# Recognition of a bacterial ferredoxin by a nanobody

The starting design was a nanobody lying against a loop-rich face of a bacterial ferredoxin.

Target: MSDWVRVACADEVQAGTPFATTLDDDALLLARLGDDIVALEDLCTHDGSEISGGCIVDGAIECPRHGARFCLRTGEVLSPPAYEGLHVFPVRIEDGAVWVRDDRWD

Starting binder: EVQLVESGGGLVQPGGSLTLSCAASGSISSYAHLAWYRQAPGKKRELVAGIRSFDRTKYMDSVKGRFTISRDNAKNSVYLQMNSLRAEDTAVYYCAARRAGPNTIFYWGQGTLVTVSS

Structure prediction before any mutation:
């Protein structure tokens, strides 16, 4: 079981704006949805490009390259050209910081 | 639910090499994480190597430079090349597959025994 890693200040993650950071060596996307912050792989499953430059609409992010859409809460792919979802990481907000755990290999 | 069958285990001398194979009953391209784990007697199961989309790999420290994970989506197969084997590599090796998303679990094969002994 991997440890929790501090990835951002919580107040840097603004509603409607995807926030790019890293988890160890991997690109990480944070997004604020209501009172929650979610954390996902920052990687479009269609072409491997980062998706954090895209737009958030109705709880989904649209990849800026080819328009694939992903549900931010579930990682589920919502439209072509992607057909594989994104990993969604556990998040804790503590002491004004966002903490994420890499649970992919638990 | 995918079924995974490992093969290629056996007895090998220290310094030797072995290739493990894992055949899947269905498409492995649907799985975000494919991995080899191992469990030695009296120890907890541990990740040996993982492979993700775009062939991004992860290795436990003790096998880096000696082991290589790979996959062939057309054959629905996952491989582990093990070189420079040591006695501490003796374990049952398990193939594992996991879908993307929150709260997913690994599906596991039955395991294949690797014994490194003179």
């Amino acid at each position: 079981m991997s440890d929790w890693v501090r990835v951002a200040c919580a107040d840097e993650v603004q509603a409607g704006t995807p926030f790019a950071t890293t988890l160890d060596d991997d690109a990480l996307l944070l997004a604020r949805l209501g009172d929650d912050i979610v954390a996902l792989e920052d990687l479009c499953t269609h072409d491997g490009s980062e998706i954090s430059g895209g737009c958030i609409v109705d709880g989904a992010i649209e990849c800026p390259r080819h328009g694939a859409r992903f549900c931010l809460r579930t990682g589920e792919v919502l439209s072509p050209p992607a057909y594989e979802g994104l990993h969604v990481f556990p998040v804790r907000i503590e002491d004004g910081a966002v903490w994420v755990r890499d649970d992919r290999w638990d | 639910e995918v079924q995974l069958v490992e093969s290629g285990g056996g007895l090998v001398q220290p310094g030797g090499s072995l290739t493990l194979s894992c055949a899947a009953s269905g498409s492995i391209s649907s799985y975000a994480h494919l991995a080899w784990y191992r469990q030695a007697p009296g120890k907890k199961r541990e990740l040996v190597a993982g492979i993700r989309s775009f062939d991004r790999t992860k290795y436990m420290d003790s096998v880096k430079g000696r082991f290589t994970i790979s996959r062939d989506n057309a054959k629905n197969s996952v491989y582990l090349q093990m070189n420079s084997l040591r006695a501490e590599d003796t374990a049952v090796y398990y193939c594992a597959a996991r879908r993307a998303g929150p709260n997913t679990i690994f599906y596991w094969g039955q395991g294949t025994l690797v014994t490194v002994s003179s």

Binder residues H33, A35, L47, R52, K58 and F106 surrounded target W105, while framework Y37 hydrogen-bonded to its backbone. Binder R52 and R56 formed salt bridges with target E41, and binder F54 rested on the loop around target T45.

All structures and binding effects here were computed, not measured. Numbering is sequential along each chain, following no antibody scheme.

## Step 1: R52→T and R98→E

With R52→T and R98→E, predicted binding deteriorated relative to the start. Binder R52 had paired with target D26 and E41, and binder R98 had hydrogen-bonded to the backbone of target D103 and R104. The variant could not be placed reliably, leaving the cause unresolved.

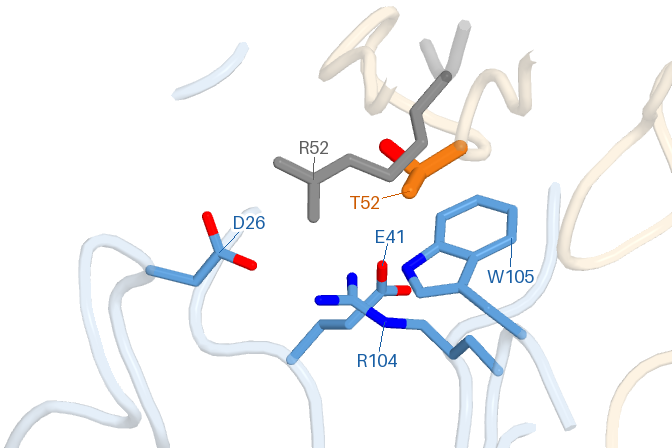
R52→T beside target D26, E41, R104 and W105, with the old side chain gray, the new orange and target residues blue. Only one of the repeated predictions is pictured each time, with dashes for its possible hydrogen bonds; the discussion ignores those that don't recur across predictions.

## Step 2: Y31→R and R52→M

Should Y31→R and R52→M be made, the prediction ran, recognition would improve; both were kept. Binder Y31 had grazed target E84, whereas arginine hydrogen-bonded to the backbone of target T45 and H46. Methionine surrendered the salt bridges at 52 but packed against target R104 and W105 without charge repulsion. Either mutation could have helped.

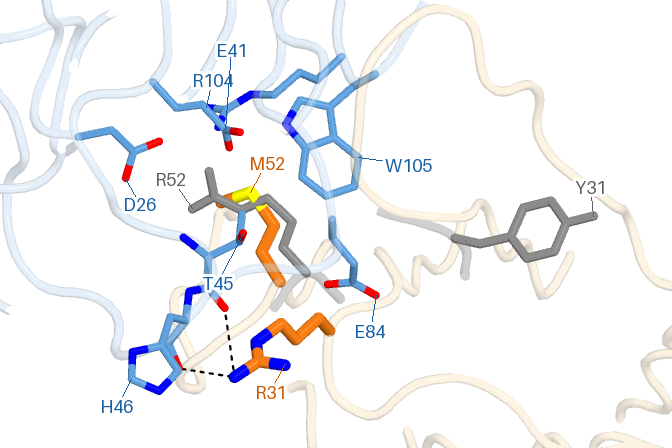
R52→M and Y31→R among target D26, E41, T45, H46, E84, R104 and W105.

## Step 3: G50→M and M52→D

The binder with G50→M and M52→D was a far weaker predicted hit than the best design so far. Both positions had adjoined target W105, and no dependable pose emerged. Crowding at 50 or charge at 52 may have disturbed the tryptophan's surroundings.

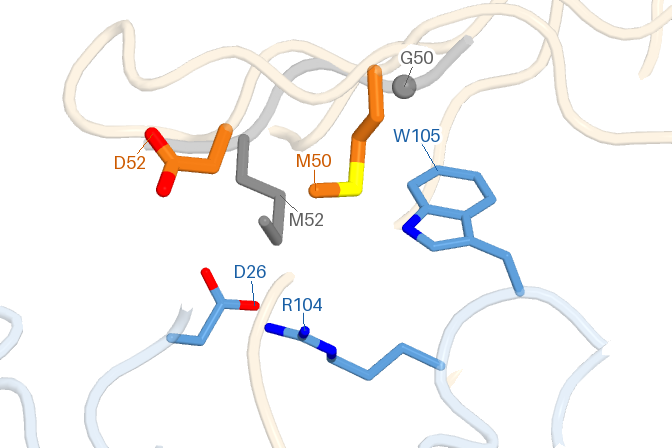
M52→D and G50→M with target D26, R104 and W105.

## Step 4: R31→E

The R31→E variant was expected to bind about as well as the best design so far, and was not retained. Glutamate lost the backbone hydrogen bonds to target T45 and H46 and approached the like-charged target E84, suggesting that position 31 contributed little.

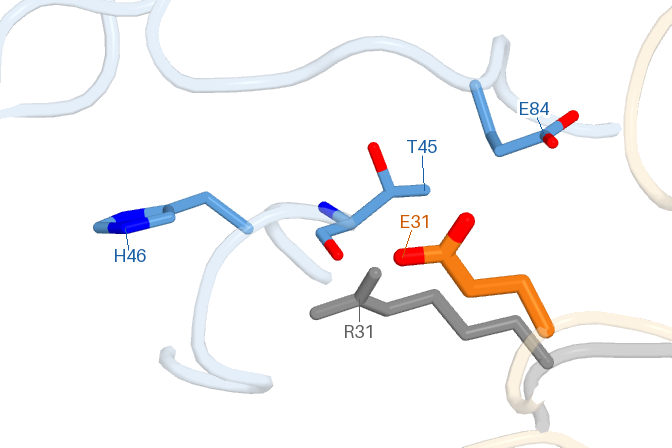
R31→E near target T45, H46 and E84.

## Step 5: M52→N and S53→M

With M52→N and S53→M, modelled binding deteriorated sharply against the best design so far. The shorter, polar asparagine abandoned the packing against target R104 and W105, a plausible cost. Position 53 merely exchanged a glancing contact with target L43 for one with T45.

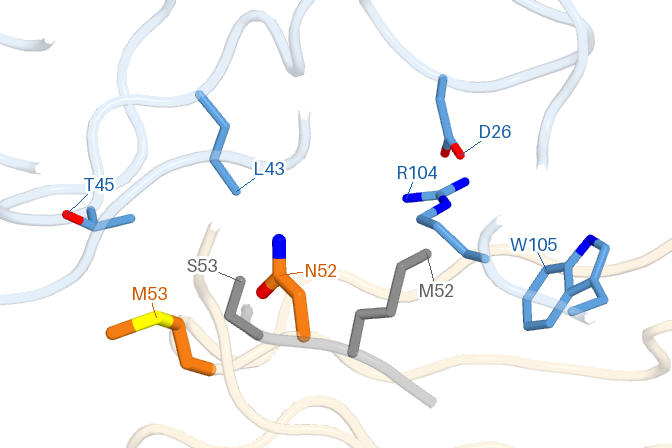
M52→N and S53→M with target D26, L43, T45, R104 and W105.

## Step 6: R31→Y and F106→P

Were R31→Y and F106→P made, recognition was predicted to surpass the best design so far; both were carried forward. Neither new residue held a steady contact, although binder F106 had touched target W105. Elsewhere, binder H33 gained packing against target H87, and binder R98 against target R104, with a hydrogen bond to the target's D106 backbone. The benefit may have been indirect, perhaps through proline restraining CDR3.

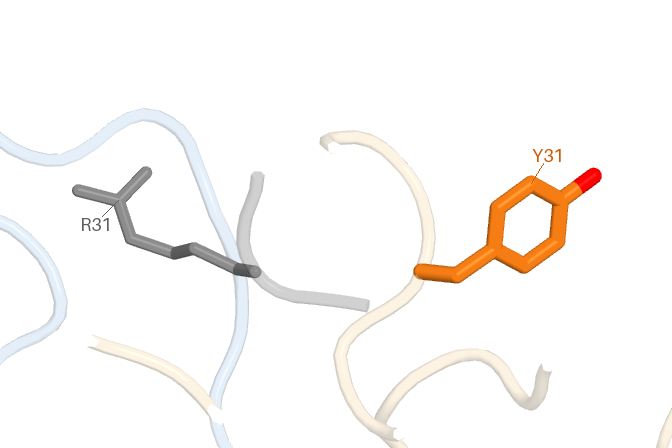
R31→Y, with the old binder laid onto the new pose.

## Step 7: L34→I and N103→Y

The binder with L34→I and N103→Y was computed to be a comparable hit to the best design so far, which stood. Before and after, these positions only brushed target W105 and D103, respectively, consistent with peripheral roles.

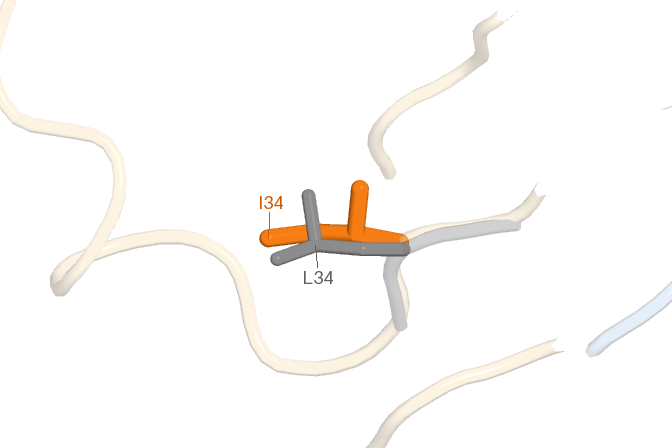
L34→I, with no target residue near enough to draw.

## Step 8: H33→Y

The H33→Y variant was predicted to bind more avidly than the best design so far, and replaced it. Tyrosine preserved the ring packing against target H87, R104 and W105 and added a hydrogen bond to target E41. Its longer reach and hydroxyl probably suited this mixed aromatic and charged site.

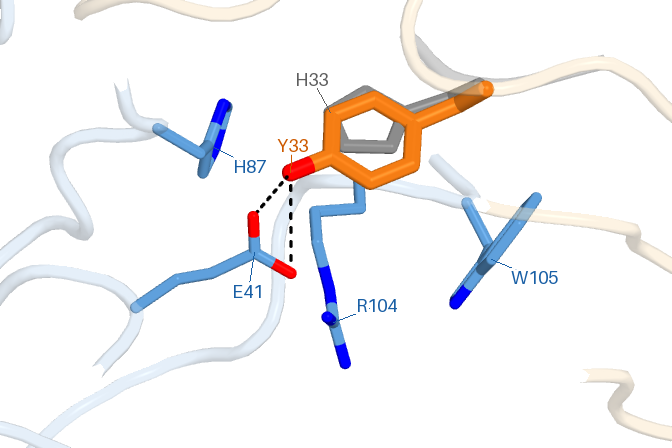
H33→Y among target E41, H87, R104 and W105.

## Step 9: G101→K

With G101→K, computed binding deteriorated relative to the best design so far. Glycine's backbone had hydrogen-bonded to target H87; lysine made no lasting contact, and binder Y33 lost its hold on target E41 and H87. CDR3 may have needed glycine's small size or conformational freedom.

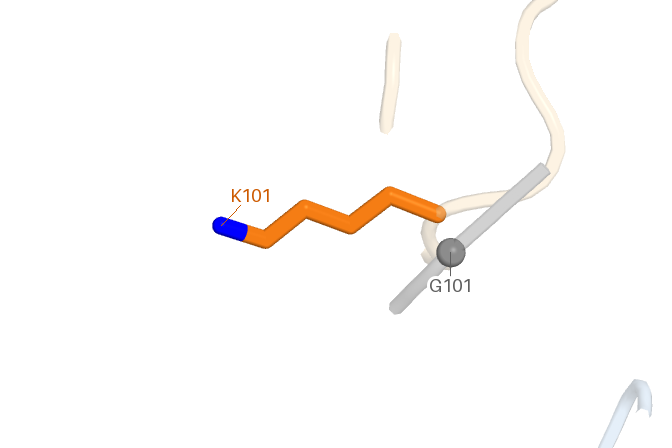
G101→K, with the old binder superimposed on the new pose.

## Step 10: R56→G and N103→I

Should R56→G and N103→I enter the best design so far, the prediction indicated, recognition would deteriorate greatly. Glycine removed a salt bridge to target E41 and packing against target L43. Binder N103 had scarcely met the target, so losing arginine was the likelier cause, though never tested alone.

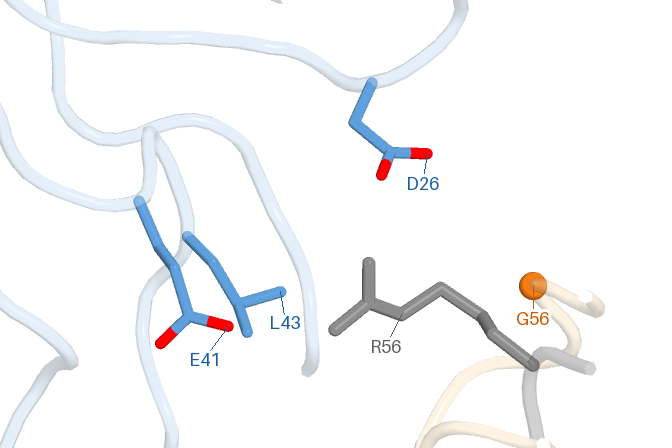
R56→G beside target D26, E41 and L43.

## Step 11: R98→V and N103→Y

The binder with R98→V and N103→Y was modelled as a much weaker hit than the best design so far. Short, nonpolar valine reproduced neither arginine's packing against target R104 nor its hydrogen bond to that backbone. Tyrosine also made no stable contact, but its apparent tolerance in step 7 pointed toward position 98.

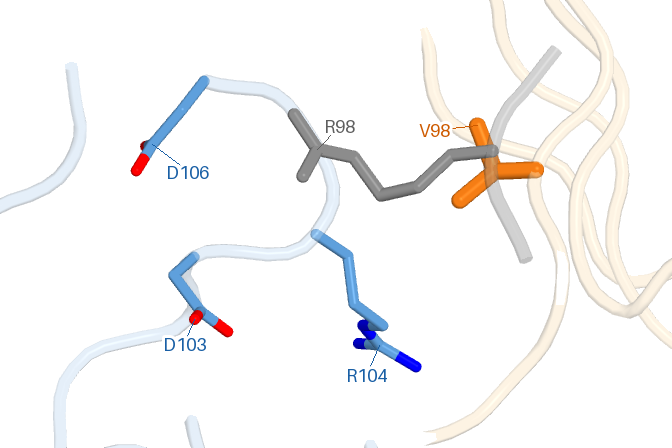
R98→V near target D103, R104 and D106.

## Step 12: Y33→K and P102→S

The variant with Y33→K and P102→S was expected to bind less avidly than the best design so far. Lysine still lay against target R104 and W105 but relinquished E41 and H87. Serine traded proline's packing against target T74 and V88 for a hydrogen bond to the latter's backbone. Either loss could have mattered.

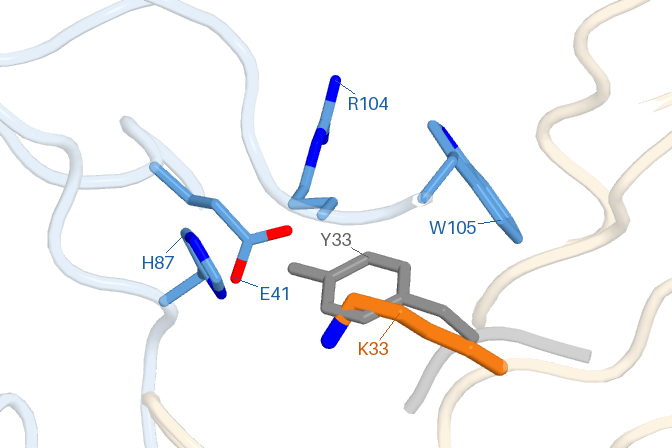
Y33→K with target E41, H87, R104 and W105.

## Step 13: Y33→N and R98→N

With Y33→N and R98→N, predicted binding fell below that of the best design so far. Binder N33 missed target E41 and H87, while binder N98 only skimmed target R104, without the backbone hydrogen bond. Polarity apparently could not substitute for reach.

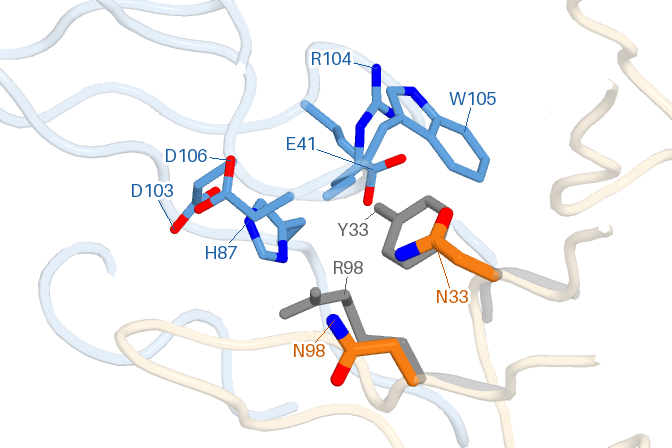
Y33→N and R98→N among target E41, H87, D103, R104, W105 and D106.

## Step 14: Y33→H and M52→E

Were Y33→H and M52→E made, recognition was expected to fall far below the best design so far. Histidine undid step 8, losing the hydrogen bond to target E41. Glutamate kept methionine's contact with target W105 and formed a salt bridge with target R104, but approached the acidic target E41, where repulsion probably compounded the loss.

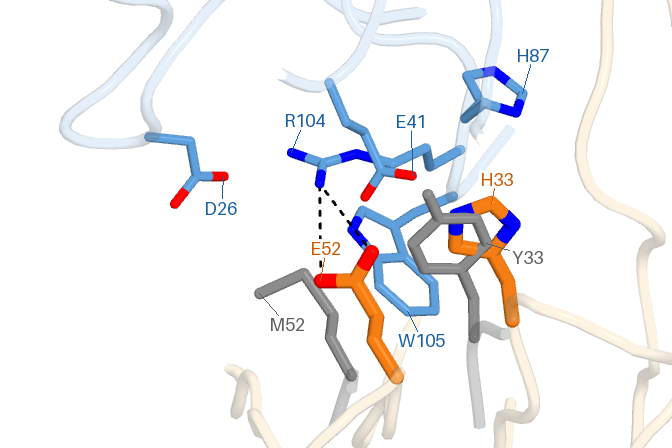
Y33→H and M52→E with target D26, E41, H87, R104 and W105.

## Step 15: Y33→F and P106→F

The binder with Y33→F and P106→F was a comparable predicted hit to the best design so far, and was not adopted. Binder F33 retained the ring packing without the hydrogen bond to target E41, while binder F106 regained target W105. The effects may have been small or may have cancelled.

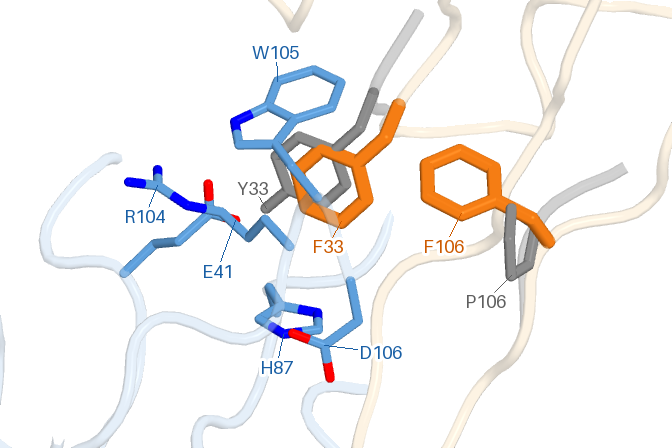
Y33→F and P106→F beside target E41, H87, R104, W105 and D106.

## Step 16: S53→Q

The S53→Q variant was predicted to bind about as well as the best design so far, which remained unchanged. Serine had grazed target L43; glutamine lay against target T45 and hydrogen-bonded to target E84. The contacts did not explain why no benefit followed.

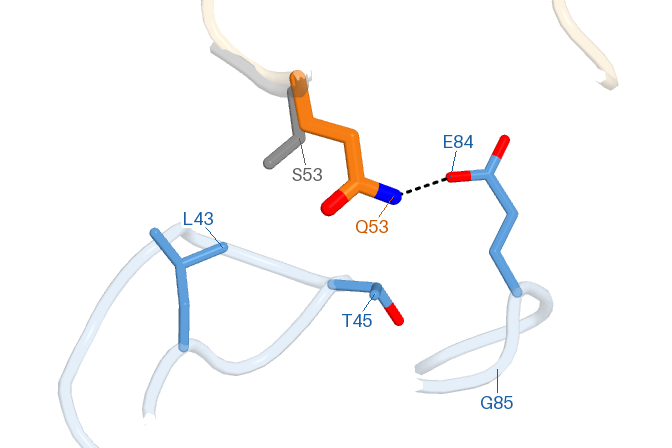
S53→Q near target L43, T45, E84 and G85.

## What the target asked of a binder

The best design overall came from step 8 and carried H33→Y, R52→M and F106→P. Its predicted binding was far better than that of the start, with moderate confidence in the modelled interface.

Final binder: EVQLVESGGGLVQPGGSLTLSCAASGSISSYAYLAWYRQAPGKKRELVAGIMSFDRTKYMDSVKGRFTISRDNAKNSVYLQMNSLRAEDTAVYYCAARRAGPNTIPYWGQGTLVTVSS

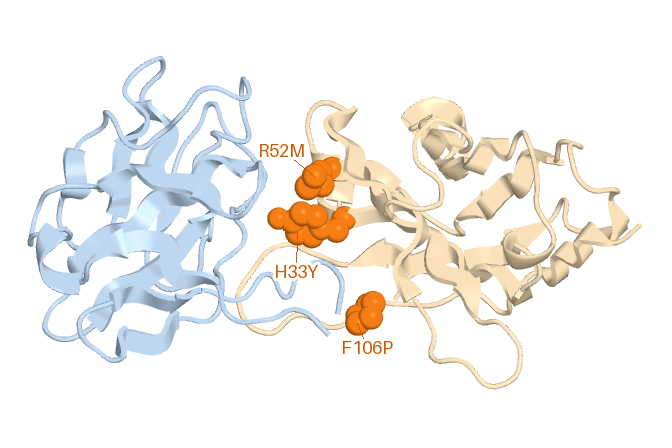
The final complex, with the target pale blue, the binder pale orange and side chains differing from the start as orange spheres.

The predictions favored enclosing target W105 with an aromatic ring at binder position 33, preferably tyrosine over histidine, and an uncharged, hydrophobic methionine at 52. They also favored long, hydrogen-bonding arginines at 56 and 98, facing target E41 and the target's R104 backbone, and glycine at 101 beside target H87. Prolines at binder positions 102 and 106 were retained, though phenylalanine at 106 appeared in a comparable variant. Of these preferences, only those at 33 and 101 rested on single mutations. Binder A35, Y37, L47, F54 and K58 supplied further contacts but were never varied.

The predictions disfavored variants with acidic or short polar residues at 52, shortened side chains at 56 or 98, or lysine at 101. Extra hydrogen bonds from binder positions 31 and 53 brought no clear predicted gain.